# Fitting a nanobody to a RING-type domain-containing protein

How can a binder cover greasy side chains without stranding the charged and polar groups beside them? That is the problem posed by this site on a RING-type domain-containing protein, where loops and helices mix both kinds of chemistry.

Target sequence: MLELRPNCEACDKDLPPSATEACICSYECTFCRSCVENVLNNVCPNCGGGFTSRPVRPATAHRQNTSLQHQPASTKRVHTPYTLAELKAFSDSLKDIAPQAR

Starting nanobody: QWQLVESGGGLVQAGGSLRLSCTASGRIDSIIIMGWYRQTAGNEREWVAFILGRFITEYADSVKGRFTISRDNAKNTVYLQMNSLKPEDTAVYYCARIERWEGLEPEDVYWGQGTPVTVSS

Here is the predicted structure of the unmutated complex.
Amino acid sequence: MLELRPNCEACDKDLPPSATEACICSYECTFCRSCVENVLNNVCPNCGGGFTSRPVRPATAHRQNTSLQHQPASTKRVHTPYTLAELKAFSDSLKDIAPQAR
Amino acid sequence: QWQLVESGGGLVQAGGSLRLSCTASGRIDSIIIMGWYRQTAGNEREWVAFILGRFITEYADSVKGRFTISRDNAKNTVYLQMNSLKPEDTAVYYCARIERWEGLEPEDVYWGQGTPVTVSS
Repeated sequence: MLELRPNCEACDKDLPPSATEACICSYECTFCRSCVENVLNNVCPNCGGGFTSRPVRPATAHRQNTSLQHQPASTKRVHTPYTLAELKAFSDSLKDIAPQAR
Repeated sequence: QWQLVESGGGLVQAGGSLRLSCTASGRIDSIIIMGWYRQTAGNEREWVAFILGRFITEYADSVKGRFTISRDNAKNTVYLQMNSLKPEDTAVYYCARIERWEGLEPEDVYWGQGTPVTVSS
């Protein structure tokens, strides 16, 4: 089940479940759209994969037992361990290769 | 129009400490890279430290282990804690705003007015 994480790992911006600017890689690492575009160049620093927009989990149960109340978001904040130089070096190594060819 | 105001500079003995502050007139978006440069007489400004968000930092080799950059978004302020100061740290220190990671060149950087730091032997 998709884990809804509370923050961008790069800039620490809050990304509540309703946020439309949250992006995820295939391992669910979470970053805001601005960092994906302006810092990461669509390269996840943790896996090298690309990002997609994070889907929103409904607050209201439109079907039985499916909502934020039934499956709450994570409260655990994660922060990247990498420096700006390390992020740039890794991004530069992959950014010109389409995600599906990586 | 964005304005950056540095403060906290002054005269200090070698081995001492100072904390520089930089307050922005507009909101600091956490995605904006903030940093510190310094300039000695007759030389170009040199990079000292950068921060994105609260935790992604980078330091020039000459200051690693002695200087710490930090950010307080609630106060719209970036700090440079300078410990174990040396006479060669004497410079005018400039707060800087960088809109894009790729644009770390001086012409892509918005500057404050500078705060002078003098470290006596």

Every structure and binding outcome here is computed, and none is measured. Numbering runs sequentially along each chain, not by an antibody scheme, and residues belong to the binder unless marked as the target's. Each round is compared with the parent sequence, the best design so far.

## Round 1

Problem: How does I33W in CDR1 alter recognition of the target?

Solution: Predicted recognition worsens. I33 has no steady target contact, and tryptophan leaves the binder without a reliable placement, perhaps because its ring crowds neighbouring side chains.

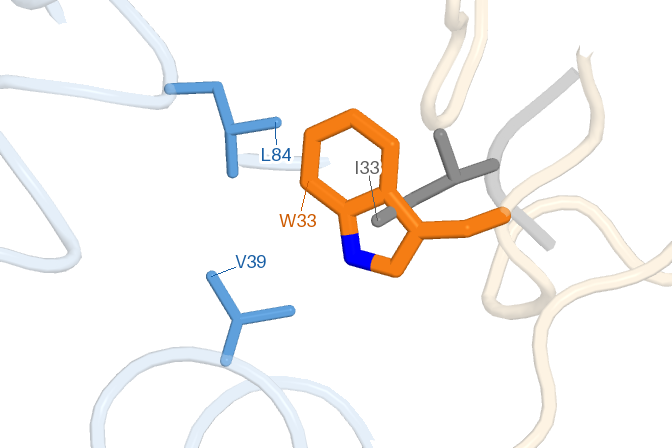
I33W near target V39 and L84, with the old side chain gray, the new one orange and target residues blue. Each close-up shows one of several predicted models, with close polar atoms joined by dashes; only those that persist from model to model count as bonds in the text.

## Round 2

Problem: What happens to binding when CDR2 carries E58K?

Solution: Predicted binding deteriorates. E58 rests against target A85 and hydrogen-bonds to its backbone. Lysine's side chain cannot accept such a bond, which may explain why the complex becomes uncertain.

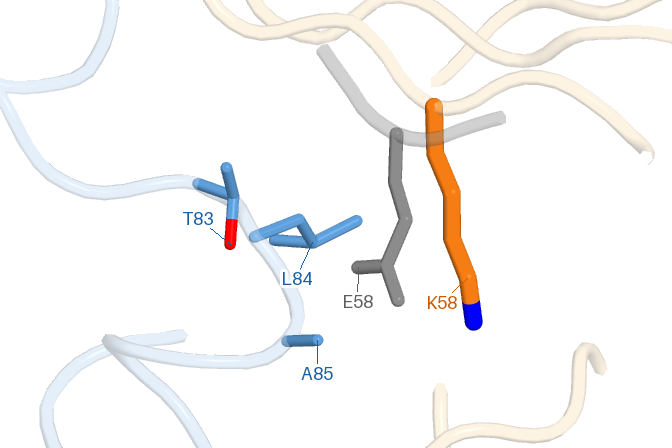
E58K beside target T83, L84 and A85.

## Round 3

Problem: How would R54S in CDR2 and W101F in CDR3 change the interaction?

Solution: Little change is predicted. Serine gives up the salt bridge to target D12 and only grazes target C11. Phenylalanine keeps tryptophan's contact with target L84 but loses target K88. Neither lost contact appears essential.

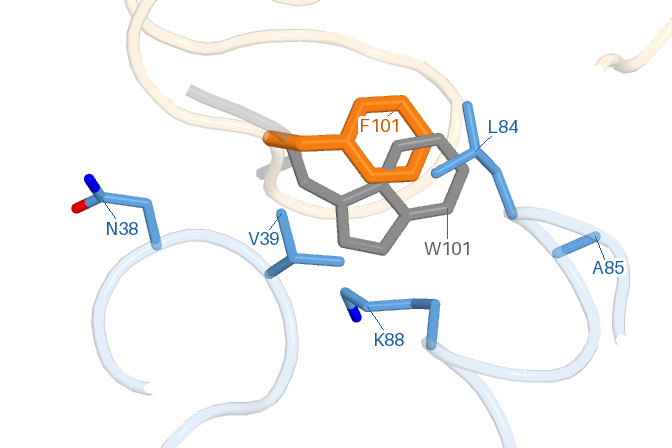
W101F near target V39, L84 and K88.

## Round 4

Problem: Is the CDR3 variant E102K predicted to be the better binder?

Solution: No, it is predicted comparable. Glutamate brushes target N41 and K95, and lysine brushes target N38, N41 and K88, suggesting a peripheral position. L52 also loses its contact with target L84.

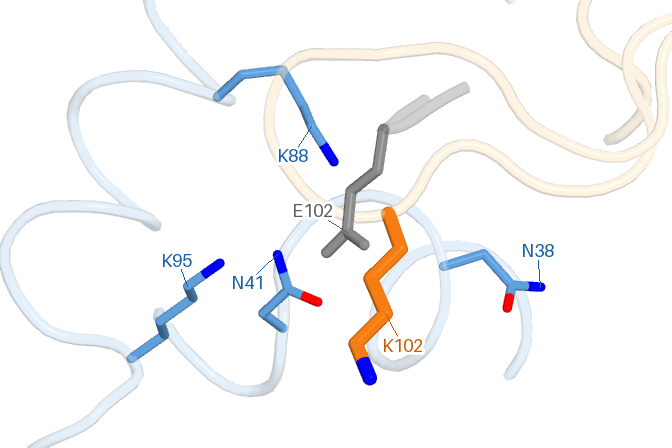
E102K among target N38, N41, K88 and K95.

## Round 5

Problem: Briefly, what do I33V and E58D do to binding?

Solution: They have little predicted effect. The shorter D58 loses the backbone hydrogen bond and scarcely reaches target A85. New packing may compensate: V33 and F50 meet target L84, while L104 meets target K88 and A89.

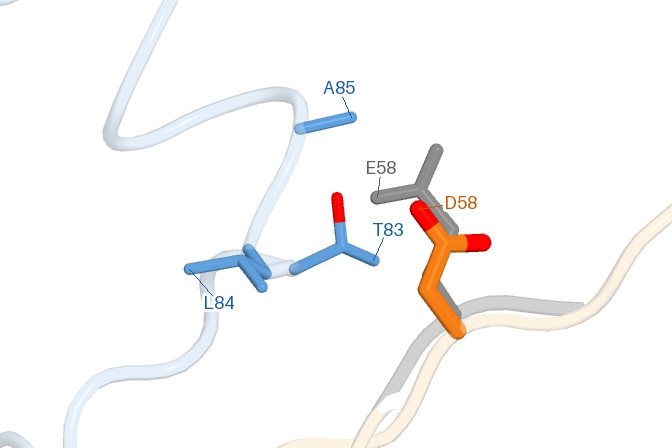
E58D beside target T83, L84 and A85.

## Round 6

Problem: How does G53Q in CDR2 alter recognition?

Solution: Modelled recognition worsens. G53 lies just within reach of target C11, and glutamine yields no dependable complex. There may be no room for a side chain here.

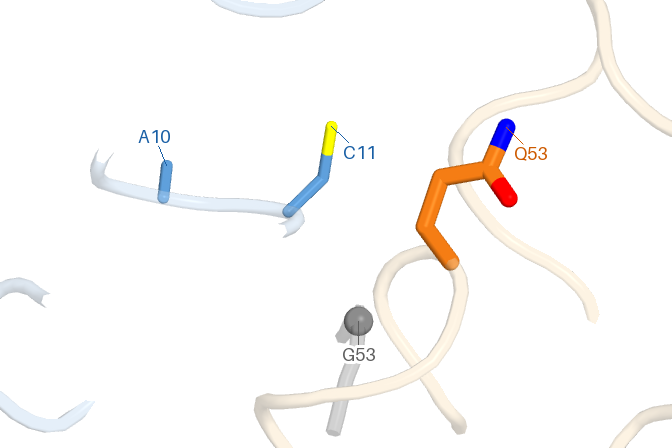
G53Q near target A10 and C11.

## Round 7

Problem: What happens to binding when CDR2 carries L52T and E58Y?

Solution: Binding is expected to deteriorate. In the parent sequence, L52 nestles among target A10, C11, V39 and L84, and E58 bonds to the target backbone. The variant's placement is uncertain, and neither mutation can be blamed alone.

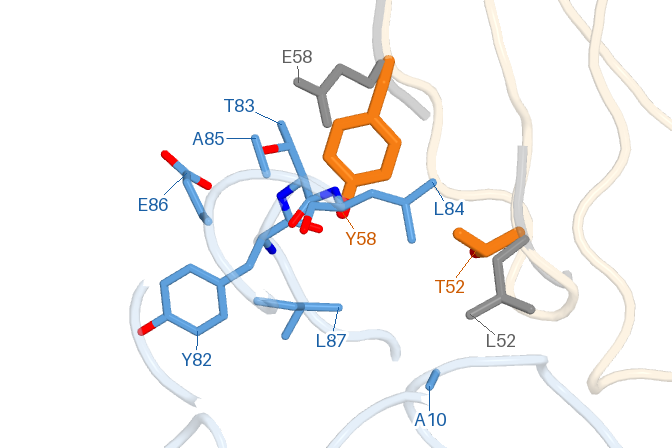
L52T and E58Y laid onto the parent's pose, near target A10, L84 and A85.

## Round 8

Problem: How would E58W change the interaction?

Solution: It is predicted to weaken it. No convincing complex emerges. Like lysine, tryptophan lacks the carboxylate that seems to suit the backbone of target A85.

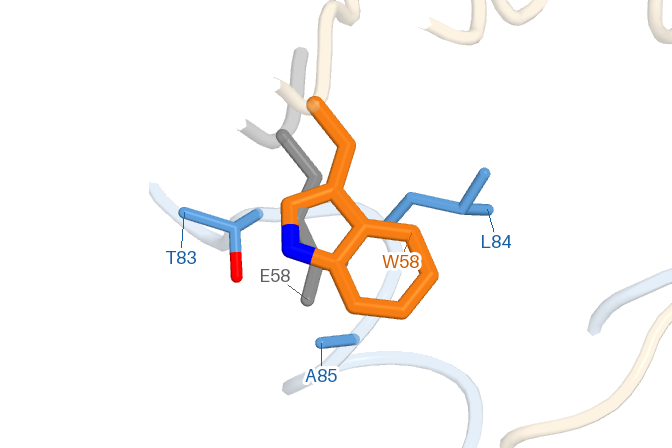
E58W beside target T83, L84 and A85.

## Round 9

Problem: Is the CDR2 variant with R54K and I56L predicted to bind better?

Solution: Yes, it is predicted far better and becomes the parent sequence. K54 drops the salt bridge to target D12 and skims target C11. L56 keeps target A10, T80, T83 and L84 but leaves target L87.

Elsewhere, E58 gains a hydrogen bond to the backbone of target L84, while R100 packs against target N38 and hydrogen-bonds to target N41. The binder may be seated better, but neither mutation can take sole credit.

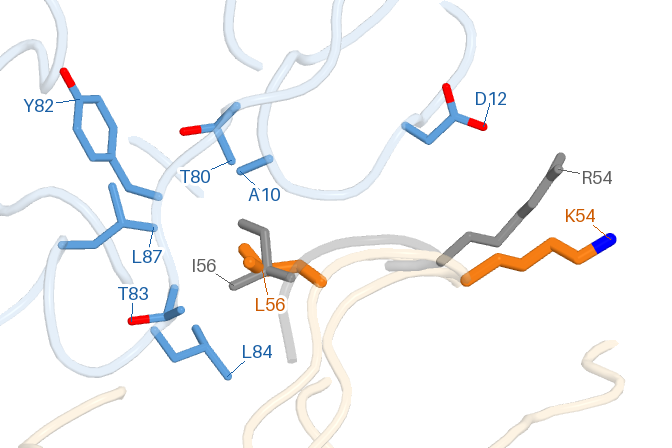
I56L and R54K near target A10, D12, T80, T83 and L84.

## Round 10

Problem: In short, what do I31V in CDR1 and E102K do to binding?

Solution: They impair predicted binding. V31 keeps the contact with target S34, while K102 loses a faint one with target K88. The cost may lie elsewhere: E58 loses its bond to target A85, and R100 lets go of target N38 and N41.

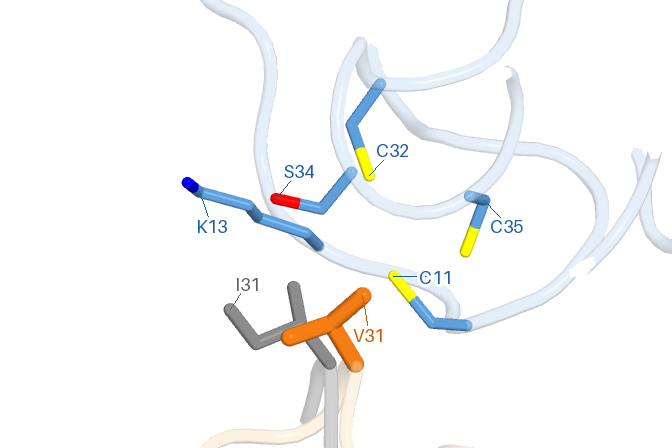
I31V near target C11, K13 and S34.

## Round 11

Problem: How do F55Y in CDR2 and L104T in CDR3 alter recognition?

Solution: Computed recognition worsens. Either ring lies against target D12 and H79, and neither residue at position 104 makes steady contact. E58 again loses its bond to target A85, though which mutation causes this is unclear.

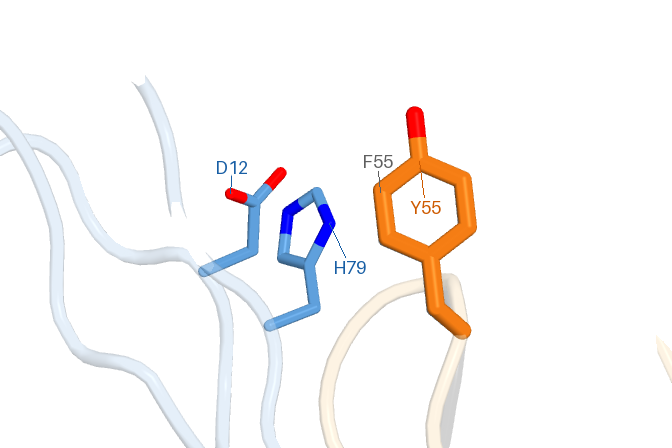
F55Y beside target D12 and H79.

## Round 12

Problem: What happens to binding with G53N?

Solution: Predicted binding deteriorates sharply. Glycine's light touch on target C11 gives way to an uncertain complex, so even an amide shorter than glutamine seems not to fit.

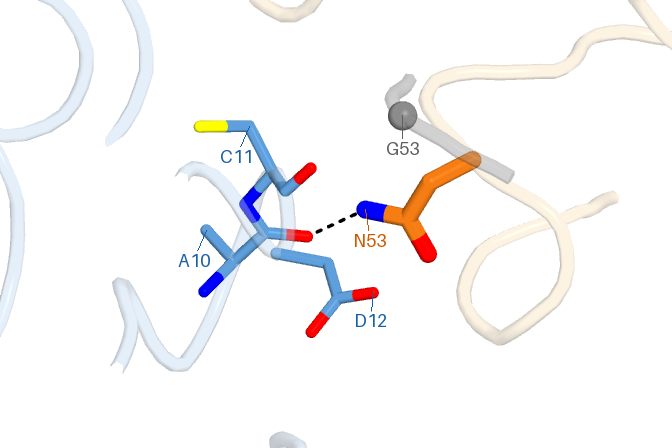
G53N near target A10, C11 and D12.

## Round 13

Problem: How would G53D change the interaction?

Solution: It is expected to weaken it greatly, again leaving no reliable placement. All three replacements suggest that the loop needs glycine's small size or backbone flexibility beside target C11.

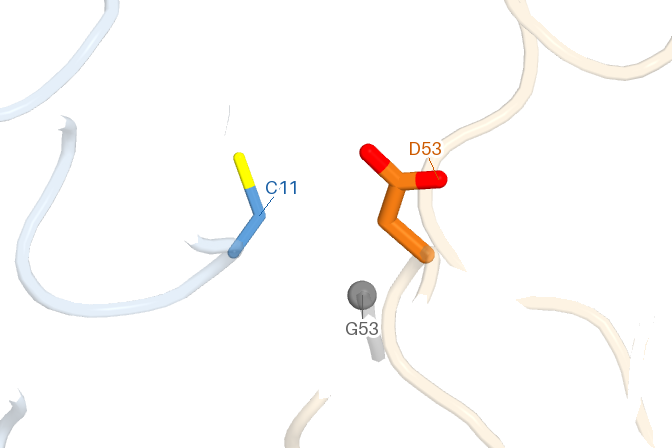
G53D beside target C11.

## Round 14

Problem: Is the CDR3 variant E99D predicted to be the better binder?

Solution: Yes, it is predicted better, and the mutation joins the parent sequence. Aspartate keeps the charge on a shorter side chain. Both residues merely graze target N38, so the contacts do not explain the gain.

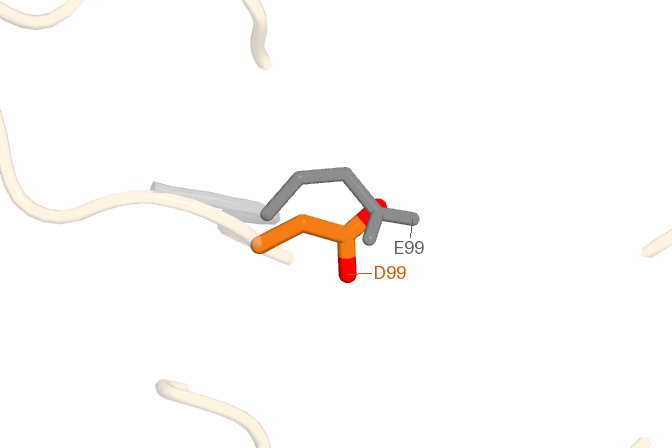
E99D, with no target residue close enough to draw.

## Round 15

Problem: Briefly, what does L52F do to binding?

Solution: It severely impairs predicted binding. Leucine fits a largely nonpolar patch around target A10, C11 and V39, whereas phenylalanine gives no trustworthy complex. Its rigid ring is probably too bulky.

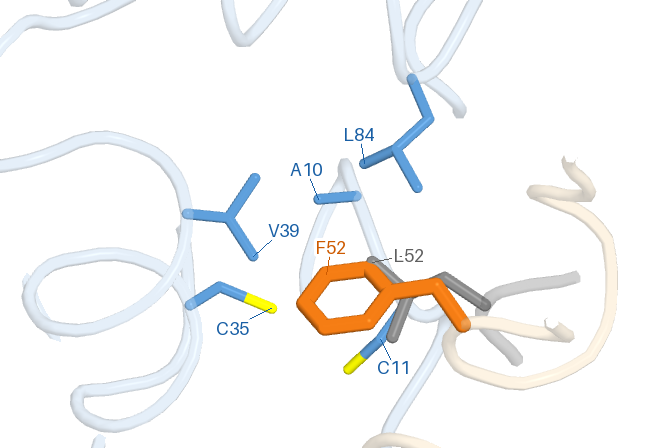
L52F among target A10, C11, C35, V39 and L84.

## Round 16

Problem: How does I31A alter recognition?

Solution: Predicted recognition improves, and the mutation is carried forward. Alanine keeps target S34 and adds target C11. D29 gains a salt bridge to target K13 and L52 reaches target C35, although E58 loses a hydrogen bond to target T83 and packing against target L84. A small side chain may let CDR1 settle closer.

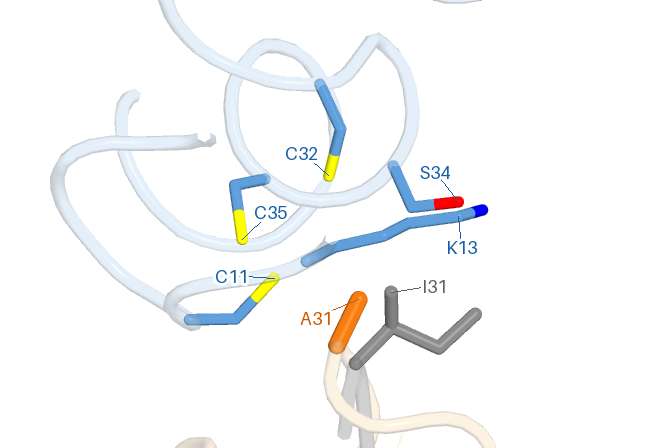
I31A near target C11, K13, S34 and C35.

## Round 17

Problem: What happens to binding with D99E and E102R?

Solution: Modelled binding deteriorates. Position 99 still brushes target N38, while R102 turns a glancing contact with target K88 into a backbone hydrogen bond. E58 trades its bond to target L84 for packing. Undoing E99D plausibly contributes, but arginine's effect is not isolated.

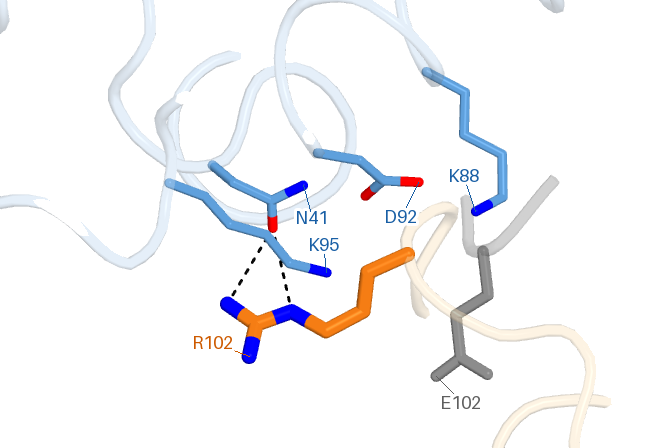
E102R near target N41, K88, D92 and K95.

## Round 18

Problem: How would G103D in CDR3 change the interaction?

Solution: It is predicted to weaken it. Glycine's slight contact with target K88 disappears, although E102 gains a salt bridge to target K95. The contacts offer no clear reason; aspartate may restrict the loop's shape.

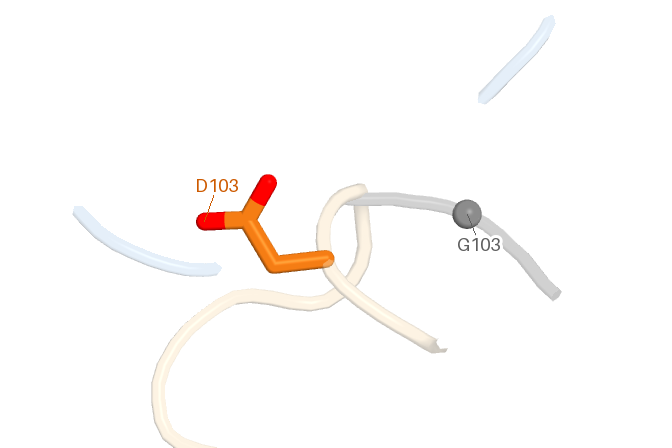
G103D, with the old binder laid onto the new pose and no target residue close enough to draw.

## Round 19

Problem: Is the A31L variant predicted to be the better binder?

Solution: No, it is predicted far worse. Leucine keeps target S34 but exchanges target C11 for target K13. E58 regains its bond to target T83, yet D29 loses its salt bridge and L52 leaves target C35. Bulk here seems to push CDR1 outward.

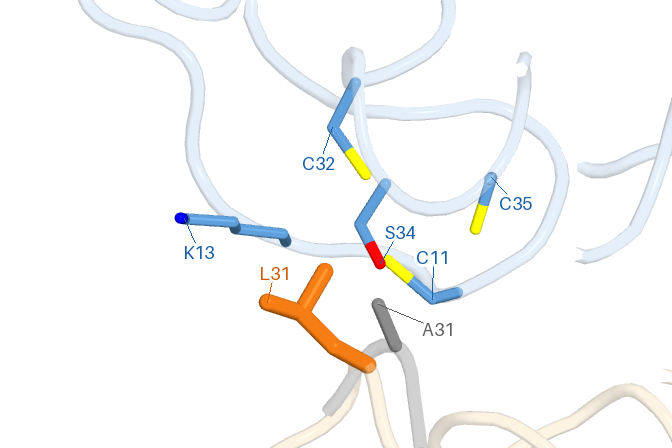
A31L near target C11, K13, S34 and C35.

## What this target asks of a binder

The best design carries I31A, R54K, I56L and E99D. It is predicted to bind far better than the start, through a confidently modelled interface.

Final sequence: QWQLVESGGGLVQAGGSLRLSCTASGRIDSAIIMGWYRQTAGNEREWVAFILGKFLTEYADSVKGRFTISRDNAKNTVYLQMNSLKPEDTAVYYCARIDRWEGLEPEDVYWGQGTPVTVSS

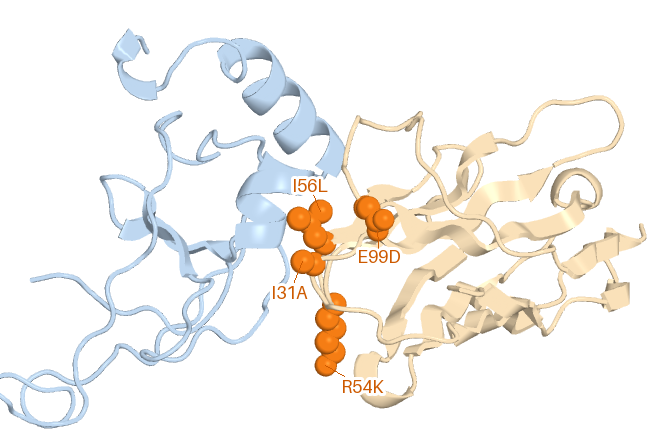
The final complex, with the target pale blue, the binder pale orange and side chains that differ from the start as orange spheres.

The predictions favor an interface centred on CDR2. Leucine at 52 fits among target A10, C11, C35, V39 and L84, with glycine next to it at 53. F55 lays a ring against target D12 and H79. L56, favored together with K54, covers target T80, T83 and L84, and glutamate at 58 hydrogen-bonds to the backbone of target L84 and A85.

In CDR1, they favor a small alanine at 31, with S30 against target C11 and the acidic D29 paired with target K13. In CDR3, they prefer aspartate at 99, while R100 bonds to the backbone of target E37. W101 covers target V39 and L84 and bonds to the backbone of target N38 and L84.

The predictions argue against bulkier residues at 31, 33 and 52, replacing glycine at 53, aspartate at 103, and lysine or aromatic rings at 58. Overall, they seem to reward close fit and hydrogen bonds to the target's backbone more consistently than salt bridges.